Designing a minibinder against an SRPBCC family protein

The target is an SRPBCC family protein from Actinomycetes.

Target sequence: MAVAYASAVIGAEPDEVWELARDFGGLPGWHPAIATSEIEGGGAPSVGAVRRLTTPDGGVIRERLVALDDAQRSYTYDIIESPFAVRSYRATIHLLPITATGGTFAEWYAHFDADAADEPDLRRNFERGVFATGLAALGTRLAG

Starting binder sequence: MDIKDMTPEELEEDNKRLLLEIAKDWLKEDGIDISNMSDDDIYQLIMAYYFGGGEAKKKILKQ

Here is the predicted structure of the unmutated complex.
Amino acid sequence: MAVAYASAVIGAEPDEVWELARDFGGLPGWHPAIATSEIEGGGAPSVGAVRRLTTPDGGVIRERLVALDDAQRSYTYDIIESPFAVRSYRATIHLLPITATGGTFAEWYAHFDADAADEPDLRRNFERGVFATGLAALGTRLAG
Amino acid sequence: MDIKDMTPEELEEDNKRLLLEIAKDWLKEDGIDISNMSDDDIYQLIMAYYFGGGEAKKKILKQ
Repeated sequence: MAVAYASAVIGAEPDEVWELARDFGGLPGWHPAIATSEIEGGGAPSVGAVRRLTTPDGGVIRERLVALDDAQRSYTYDIIESPFAVRSYRATIHLLPITATGGTFAEWYAHFDADAADEPDLRRNFERGVFATGLAALGTRLAG
Repeated sequence: MDIKDMTPEELEEDNKRLLLEIAKDWLKEDGIDISNMSDDDIYQLIMAYYFGGGEAKKKILKQ
């Protein structure tokens, strides 16, 4: 079981960041590597919902919402289907207040199972491509 | 412009711009020289290097 982790400081209040981040079906609105997102079956995203994501190069990623906690400002999801060479993947986005500034400490991480030979490339993909890029973009979108 | 006011085409363009803005620094930090590349070529490299598998990375870096 391998781990991928990234974090960032976002210059916006935690509830403002969470309002954007918590929208499970809205990832393309802030993550620049995601072209489209649809909640399968339609309707409001609740625990058990699956988002079907596409990337600009035509890749498909399907992910299931496992947990959403508005009080802690976190959500957790699994990969059901993806082009990544993982046997399992569970990730969490979690926001913490920085009380000294009024800003937000955001972290995004995953535990994943894959062949050892694939772990370095997968960690780079998740940490840099998905997590670090997404958190930087989230901060940029909220800075206005 | 707020993202809510963008057409799908405008959002796609702005996301490409944002991805380039953020991920060019990752490429430089990872020791990849992009100084002679067009933005379109850099975008394709970003997608292969950070979102593709190891084989895509090898193909790009062999050049």

All structures here are computed, and the effects on binding are estimates that no experiment has tested.

Mutating the binder's leucine 18 to valine and glutamate 29 to glutamine is predicted to loosen its hold on the target. Both residues lie in helix 1. The shorter Val18 still meets target Pro32 and Ala137 but no longer reaches Thr140, and neutral Gln29 only grazes target Arg128, where glutamate formed a salt bridge. Either loss could be responsible, and the starting design remains the parent sequence.

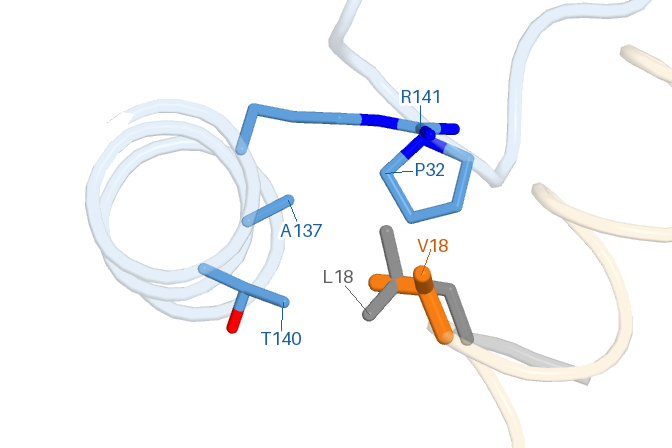
Leucine 18 to valine near target Pro32, Ala137, Thr140 and Arg141, with the old side chain gray, the new one orange and target residues blue. Dashes in these pictures mark polar contacts in a single prediction; only those that persist from model to model count as bonds in the text.

The next design changes glutamate 29 to tyrosine and aspartate 30 to glycine, and predicted affinity worsens. Both acids paired with target Arg128, and the new binder cannot be placed reliably. Removing that charge pairing is a plausible cause, though glycine can also destabilize a helix.

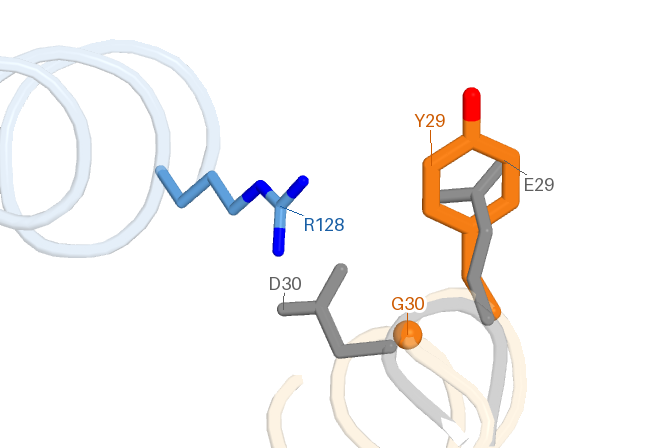
Aspartate 30 to glycine and glutamate 29 to tyrosine beside target Arg128.

With asparagine 15 to phenylalanine and tryptophan 26 to asparagine, the modeled association deteriorates sharply. In helix 1 of the parent, Asn15 hydrogen-bonds to target Arg141 and the backbone of Pro28, while Trp26 rests against target Arg128 and Ala132. Phenylalanine cannot make those bonds, and asparagine offers little nonpolar surface. No dependable complex emerges to show which matters more.

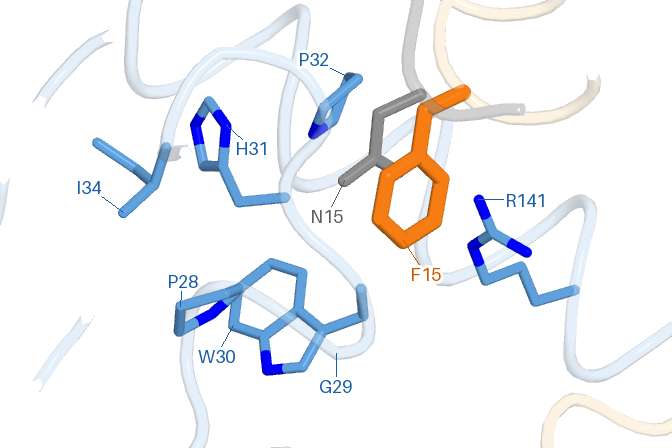
Asparagine 15 to phenylalanine near target Pro28, His31, Pro32 and Arg141.

After leucine 19 to proline and glutamate 29 to lysine, the binder is expected to lose much affinity relative to the parent sequence. Leu19 lay against target Pro32, and Glu29 paired with target Arg128. The binding position is now uncertain, but proline probably disrupts helix 1, and lysine would bring a positive charge toward the arginine.

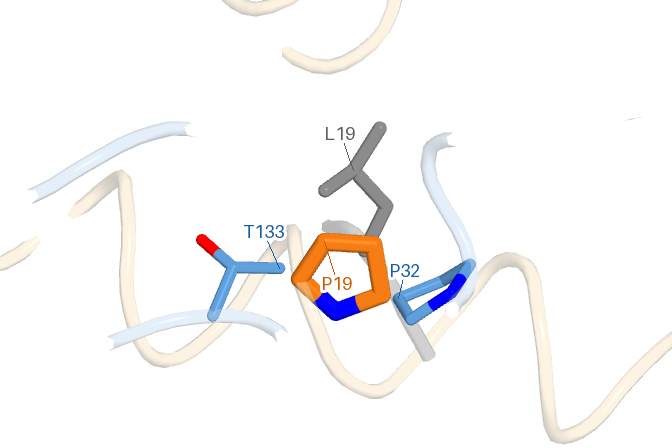
Leucine 19 to proline near target Pro32 and Thr133.

In silico, asparagine 15 to glutamine with methionine 47 to isoleucine should raise affinity. The longer Gln15 keeps the old hydrogen bonds and adds one to the backbone of target His31. In helix 2, Met47 touched target Pro56, whereas branched Ile47 also meets Ala33 and Asp57. Elsewhere, binder Asp30 gains a salt bridge to target Arg124, and binder Phe51 reaches target Thr55 and Val130. The pair appears to seat both helices more snugly, and this design becomes the parent sequence.

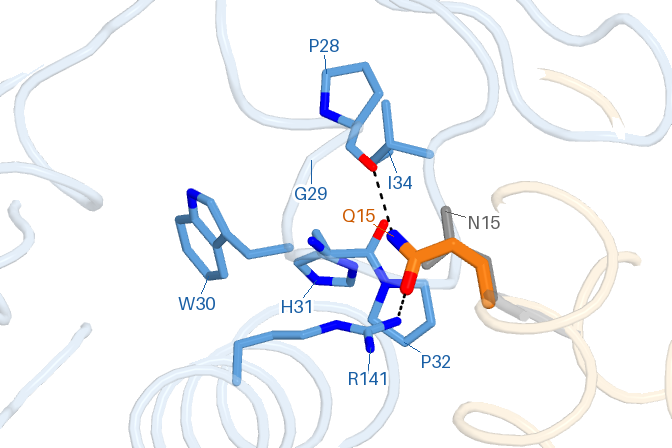
Asparagine 15 to glutamine near target Pro28, His31, Pro32 and Arg141.

Leucine 11 to tyrosine, alanine 23 to threonine, aspartate 30 to asparagine and phenylalanine 51 to valine together leave the predicted hold far looser. Leu11 and Ala23, in helix 1, only brushed the target. Asp30, however, paired with target Arg124 and Arg128, and Phe51 in helix 2 lay among target Ala33, Thr55, Gly129 and Val130. Losing the charge and the ring seems the likelier cost, although the new arrangement is unresolved.

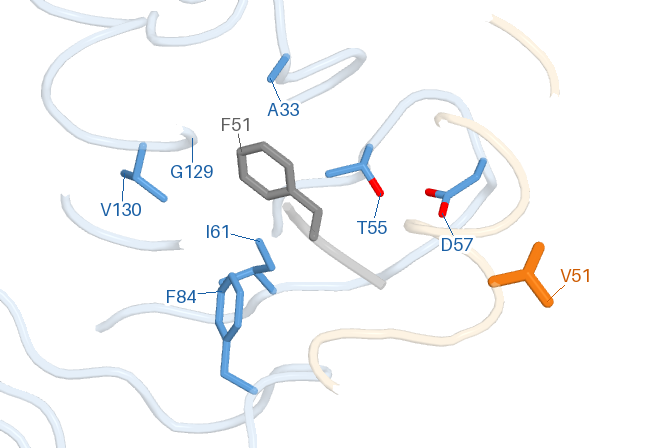
Phenylalanine 51 to valine, overlaid on the parent's pose, near target Ala33, Thr55, Gly129 and Val130.

For tryptophan 26 to tyrosine with phenylalanine 51 to tryptophan, computed affinity improves. Tyr26 stays against target Arg128 and Ala132 but gives up Thr133. Trp51 retains the neighbors of phenylalanine and extends to target His31, Ile34 and Ile61, and its ring NH can account for a new hydrogen bond to the backbone of target Gly129. Binder Tyr50 shifts from target Arg124 to Asn125. Fuller occupation of the pocket around position 51 is an attractive explanation, though the mutations are not tested apart. Both pass into the parent sequence.

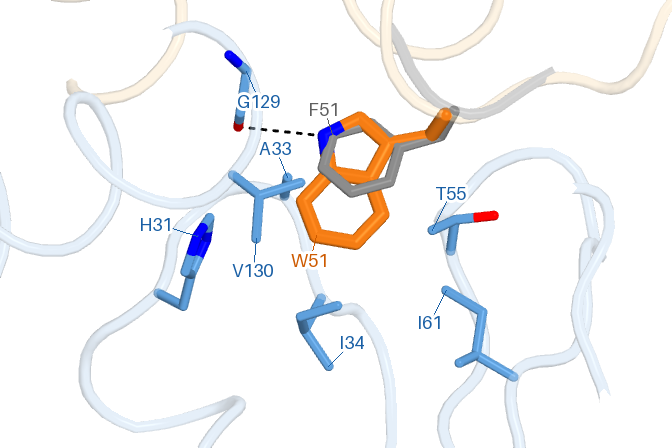
Phenylalanine 51 to tryptophan among target His31, Ala33, Ile34, Thr55, Ile61, Gly129 and Val130.

With isoleucine 3 to alanine, glutamine 15 to methionine, isoleucine 47 to glutamate and glycine 53 to arginine, the association seems much weaker in the model, which finds no trustworthy placement. In the binder's loops, Ile3 touched target Arg141 and Gly53 skimmed target Pro83. Methionine cannot reproduce the hydrogen bonds of Gln15, and Glu47 would put an acid beside target Asp57. Any of these changes could contribute.

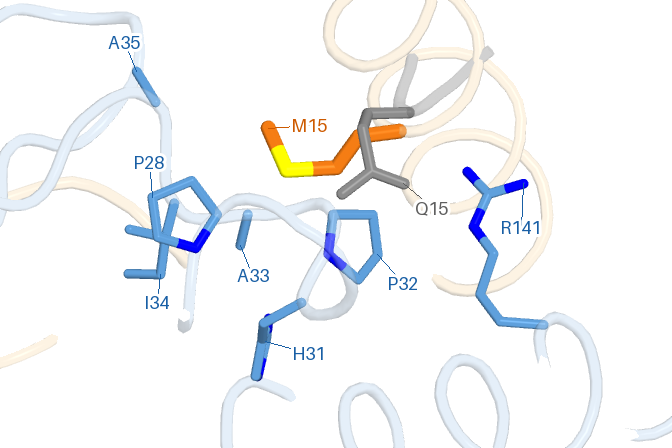
Glutamine 15 to methionine, overlaid on the parent's pose, near target Pro28, His31, Pro32 and Arg141.

After leucine 18 to phenylalanine and tyrosine 43 to alanine, the binder is predicted to have lower affinity than the parent. Phe18 adds target Pro32 and Arg141 to the leucine's contacts with Ala137 and Thr140. Yet binder Gln15 loses its bonds to target His31 and Arg141, gaining one to the Ile34 backbone. In helix 2, Ala43 gives up the tyrosine's contact with target Pro56. The added bulk may disturb Gln15, or the missing tyrosine may outweigh any gain.

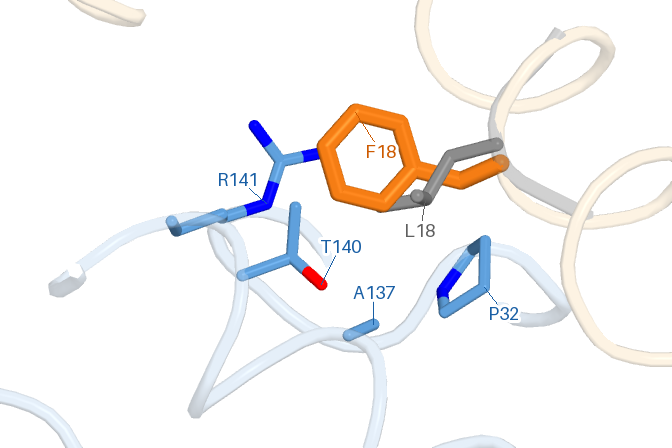
Leucine 18 to phenylalanine near target Pro32, Ala137, Thr140 and Arg141.

In silico, aspartate 14 to asparagine with tyrosine 43 to lysine should lower affinity greatly. Asp14, in helix 1, formed a salt bridge with target Arg141 that a neutral amide cannot match. Flexible, charged lysine is also probably a poor substitute for a ring against target Pro56. The complex is too uncertain to reveal the new contacts.

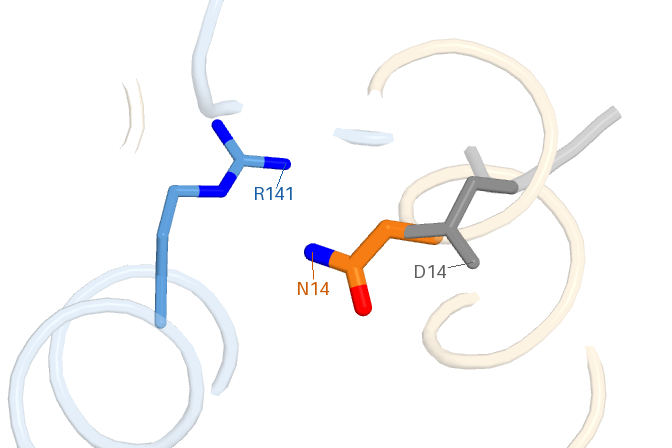
Aspartate 14 to asparagine beside target Arg141.

Leucine 20 to isoleucine, glutamate 29 to aspartate, aspartate 30 to glutamate and leucine 45 to phenylalanine together tighten the predicted hold. Positions 20 and 45, in helices 1 and 2, make no consistent target contact before or after. Asp29 largely withdraws from target Arg128, while Glu30 keeps its salt bridge to that residue and still lies against Arg124 without pairing with it. The contacts do not explain the gain, but they suggest that a salt bridge from position 29 is dispensable. All four mutations join the parent sequence.

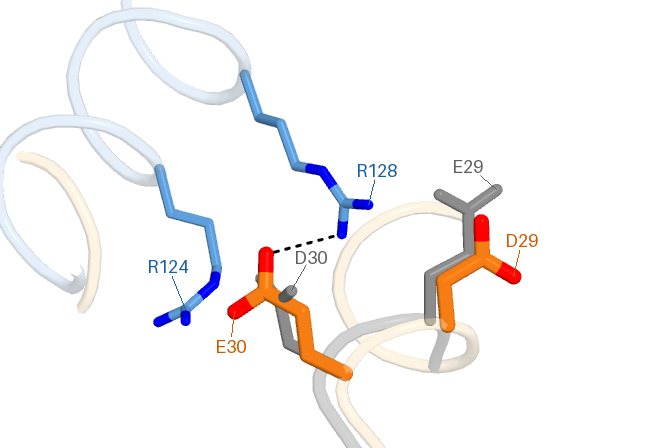
Aspartate 30 to glutamate and glutamate 29 to aspartate near target Arg124 and Arg128.

The next design combines leucine 18 to tyrosine, leucine 19 to tyrosine, tryptophan 51 to histidine and lysine 57 to serine, and predicted affinity falls steeply. Leu18 met target Ala137 and Thr140, and Leu19 met target Pro32 and Ala33, surfaces that tyrosines may crowd. Histidine is smaller and more polar than Trp51. Serine lacks the charge and reach with which Lys57, in helix 3, engaged target Asp121 and Asn125. Without a reliable complex, these effects cannot be separated.

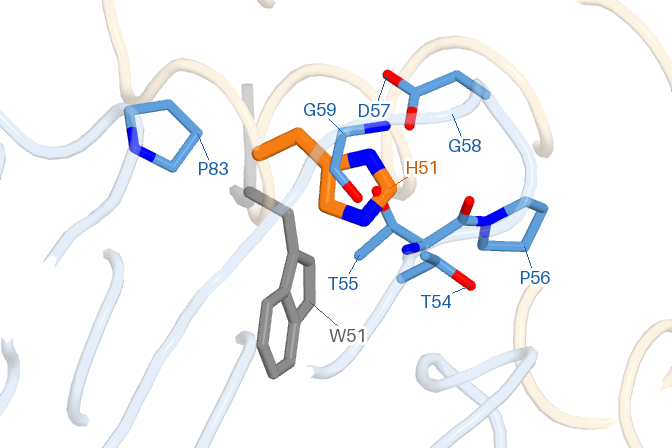
Tryptophan 51 to histidine, overlaid on the parent's pose, near target Thr55, Pro56, Asp57 and Pro83.

With glutamine 15 to asparagine and tryptophan 51 to phenylalanine, the modeled association deteriorates greatly. Both mutations restore starting residues. Asn15 makes the same contacts as Gln15 in the current parent, whose bond to target His31 is already absent. Phe51, in contrast, loses target His31, Ile34 and Ile61 and the hydrogen bond to Gly129. This points toward the tryptophan as the larger loss, without proving it.

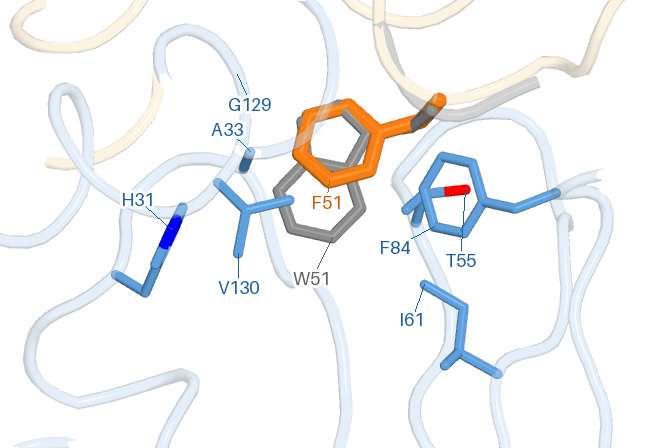
Tryptophan 51 to phenylalanine near target His31, Ala33, Thr55, Ile61, Gly129 and Val130.

After leucine 19 to isoleucine and tyrosine 50 to threonine, the binder is expected to show a large loss in affinity. Ile19 preserves the contacts with target Pro32 and Ala33. In helix 2, Thr50 still touches target Gly129 and makes a backbone hydrogen bond with Asn125, but the ring that lay against Arg128 is gone. Binder Ile22 also loses target Ala136 and Ala137. New salt bridges from binder Asp29 and Glu30 to target Arg128 and Arg124 apparently cannot make up for the poorer packing.

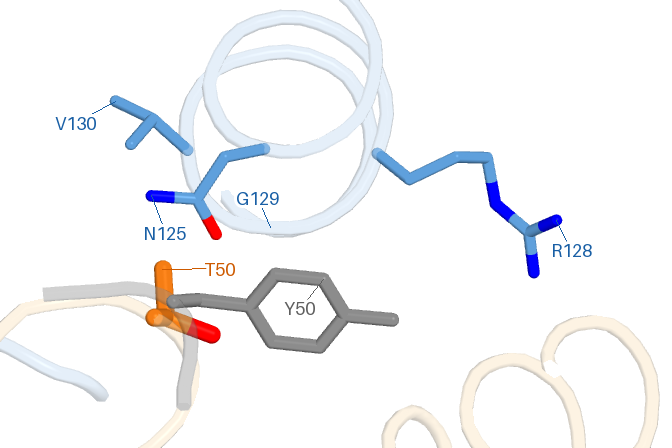
Tyrosine 50 to threonine near target Asn125, Arg128, Gly129 and Val130.

In silico, leucine 11 to serine, leucine 18 to methionine, isoleucine 22 to threonine and glutamate 30 to aspartate should lower affinity substantially. Ser11 loses a faint contact with target Arg141, while Met18 adds target Pro32 and Arg141, and Asp30 pairs with both target Arg124 and Arg128. Thr22, in helix 1, keeps target Ala136 and Ala137 but loses Thr133. Its polar hydroxyl may suit this alanine-rich surface poorly, though the contacts hardly account for so large a drop.

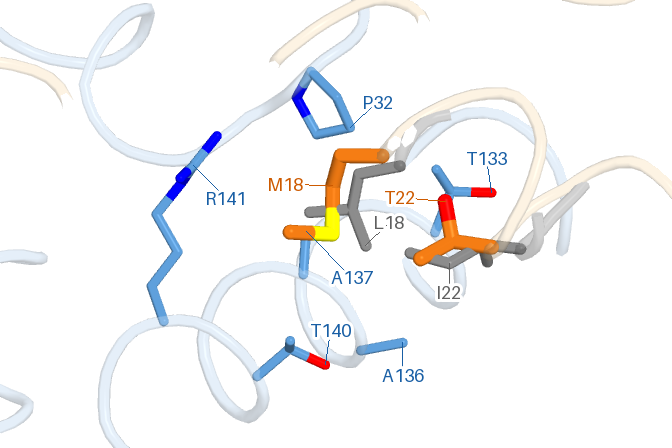
Leucine 18 to methionine and isoleucine 22 to threonine near target Pro32, Thr133, Ala136, Ala137, Thr140 and Arg141.

Glutamine 15 to methionine with tryptophan 51 to asparagine leaves the predicted hold far looser, with no credible docked position. Methionine lacks the amide that bonded to target Pro28 and Arg141, and asparagine is probably too small and polar for the pocket lined by target Ile34, Ile61 and Val130.

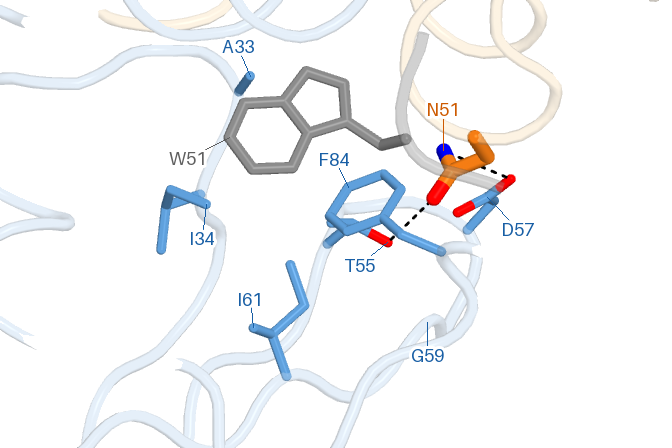
Tryptophan 51 to asparagine, with target Ala33, Ile34, Thr55, Asp57, Ile61 and Phe84.

The best design is therefore the current parent sequence, which carries Gln15, Ile20, Tyr26, Asp29, Glu30, Phe45, Ile47 and Trp51. It has a confidently modeled interface and is predicted to bind far better than the starting design.

Final binder sequence: MDIKDMTPEELEEDQKRLLIEIAKDYLKDEGIDISNMSDDDIYQFIIAYYWGGGEAKKKILKQ

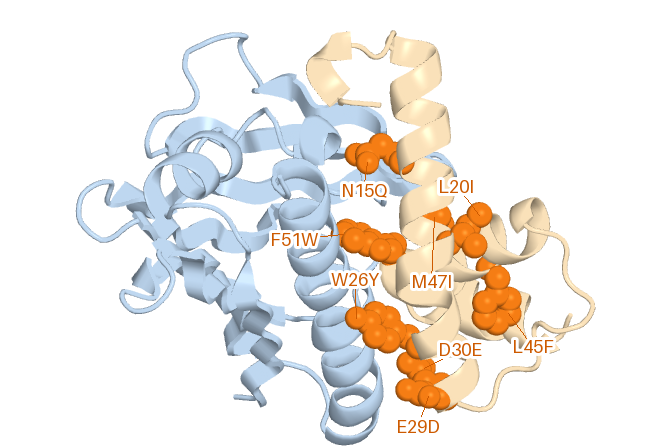
The final complex, with the target pale blue, the binder pale orange and side chains that differ from the start as orange spheres.

Because every design changes several residues, the preferences at single positions remain inferences. In helix 2, the predictions favor tryptophan at 51, filling the pocket between the target's His31 to Ile34 loop, its strand residues Thr55 and Ile61, and its helical Gly129 and Val130. They favor aromatic rings at 50, against target Arg128, and at 43, against target Pro56, with nonpolar isoleucine at 47.

In helix 1, they favor an amide at 15, with glutamine in the best design, to bond with target Pro28 and Arg141. Leucines at 18 and 19 and isoleucine at 22 cover target Pro32, Ala33 and the surface from Thr133 to Thr140, and a ring at 26 lies against target Arg128 and Ala132. Acids at 14 and 30 complement target Arg141 and Arg128, while binder Lys57 pairs with target Asp121.

The predictions argue against shrinking the aromatic side chains, neutralizing those acids, placing a nonpolar residue at 15 or breaking helix 1 with proline. Extra salt bridges or added bulk at 18 do not appear to compensate when packing is lost elsewhere.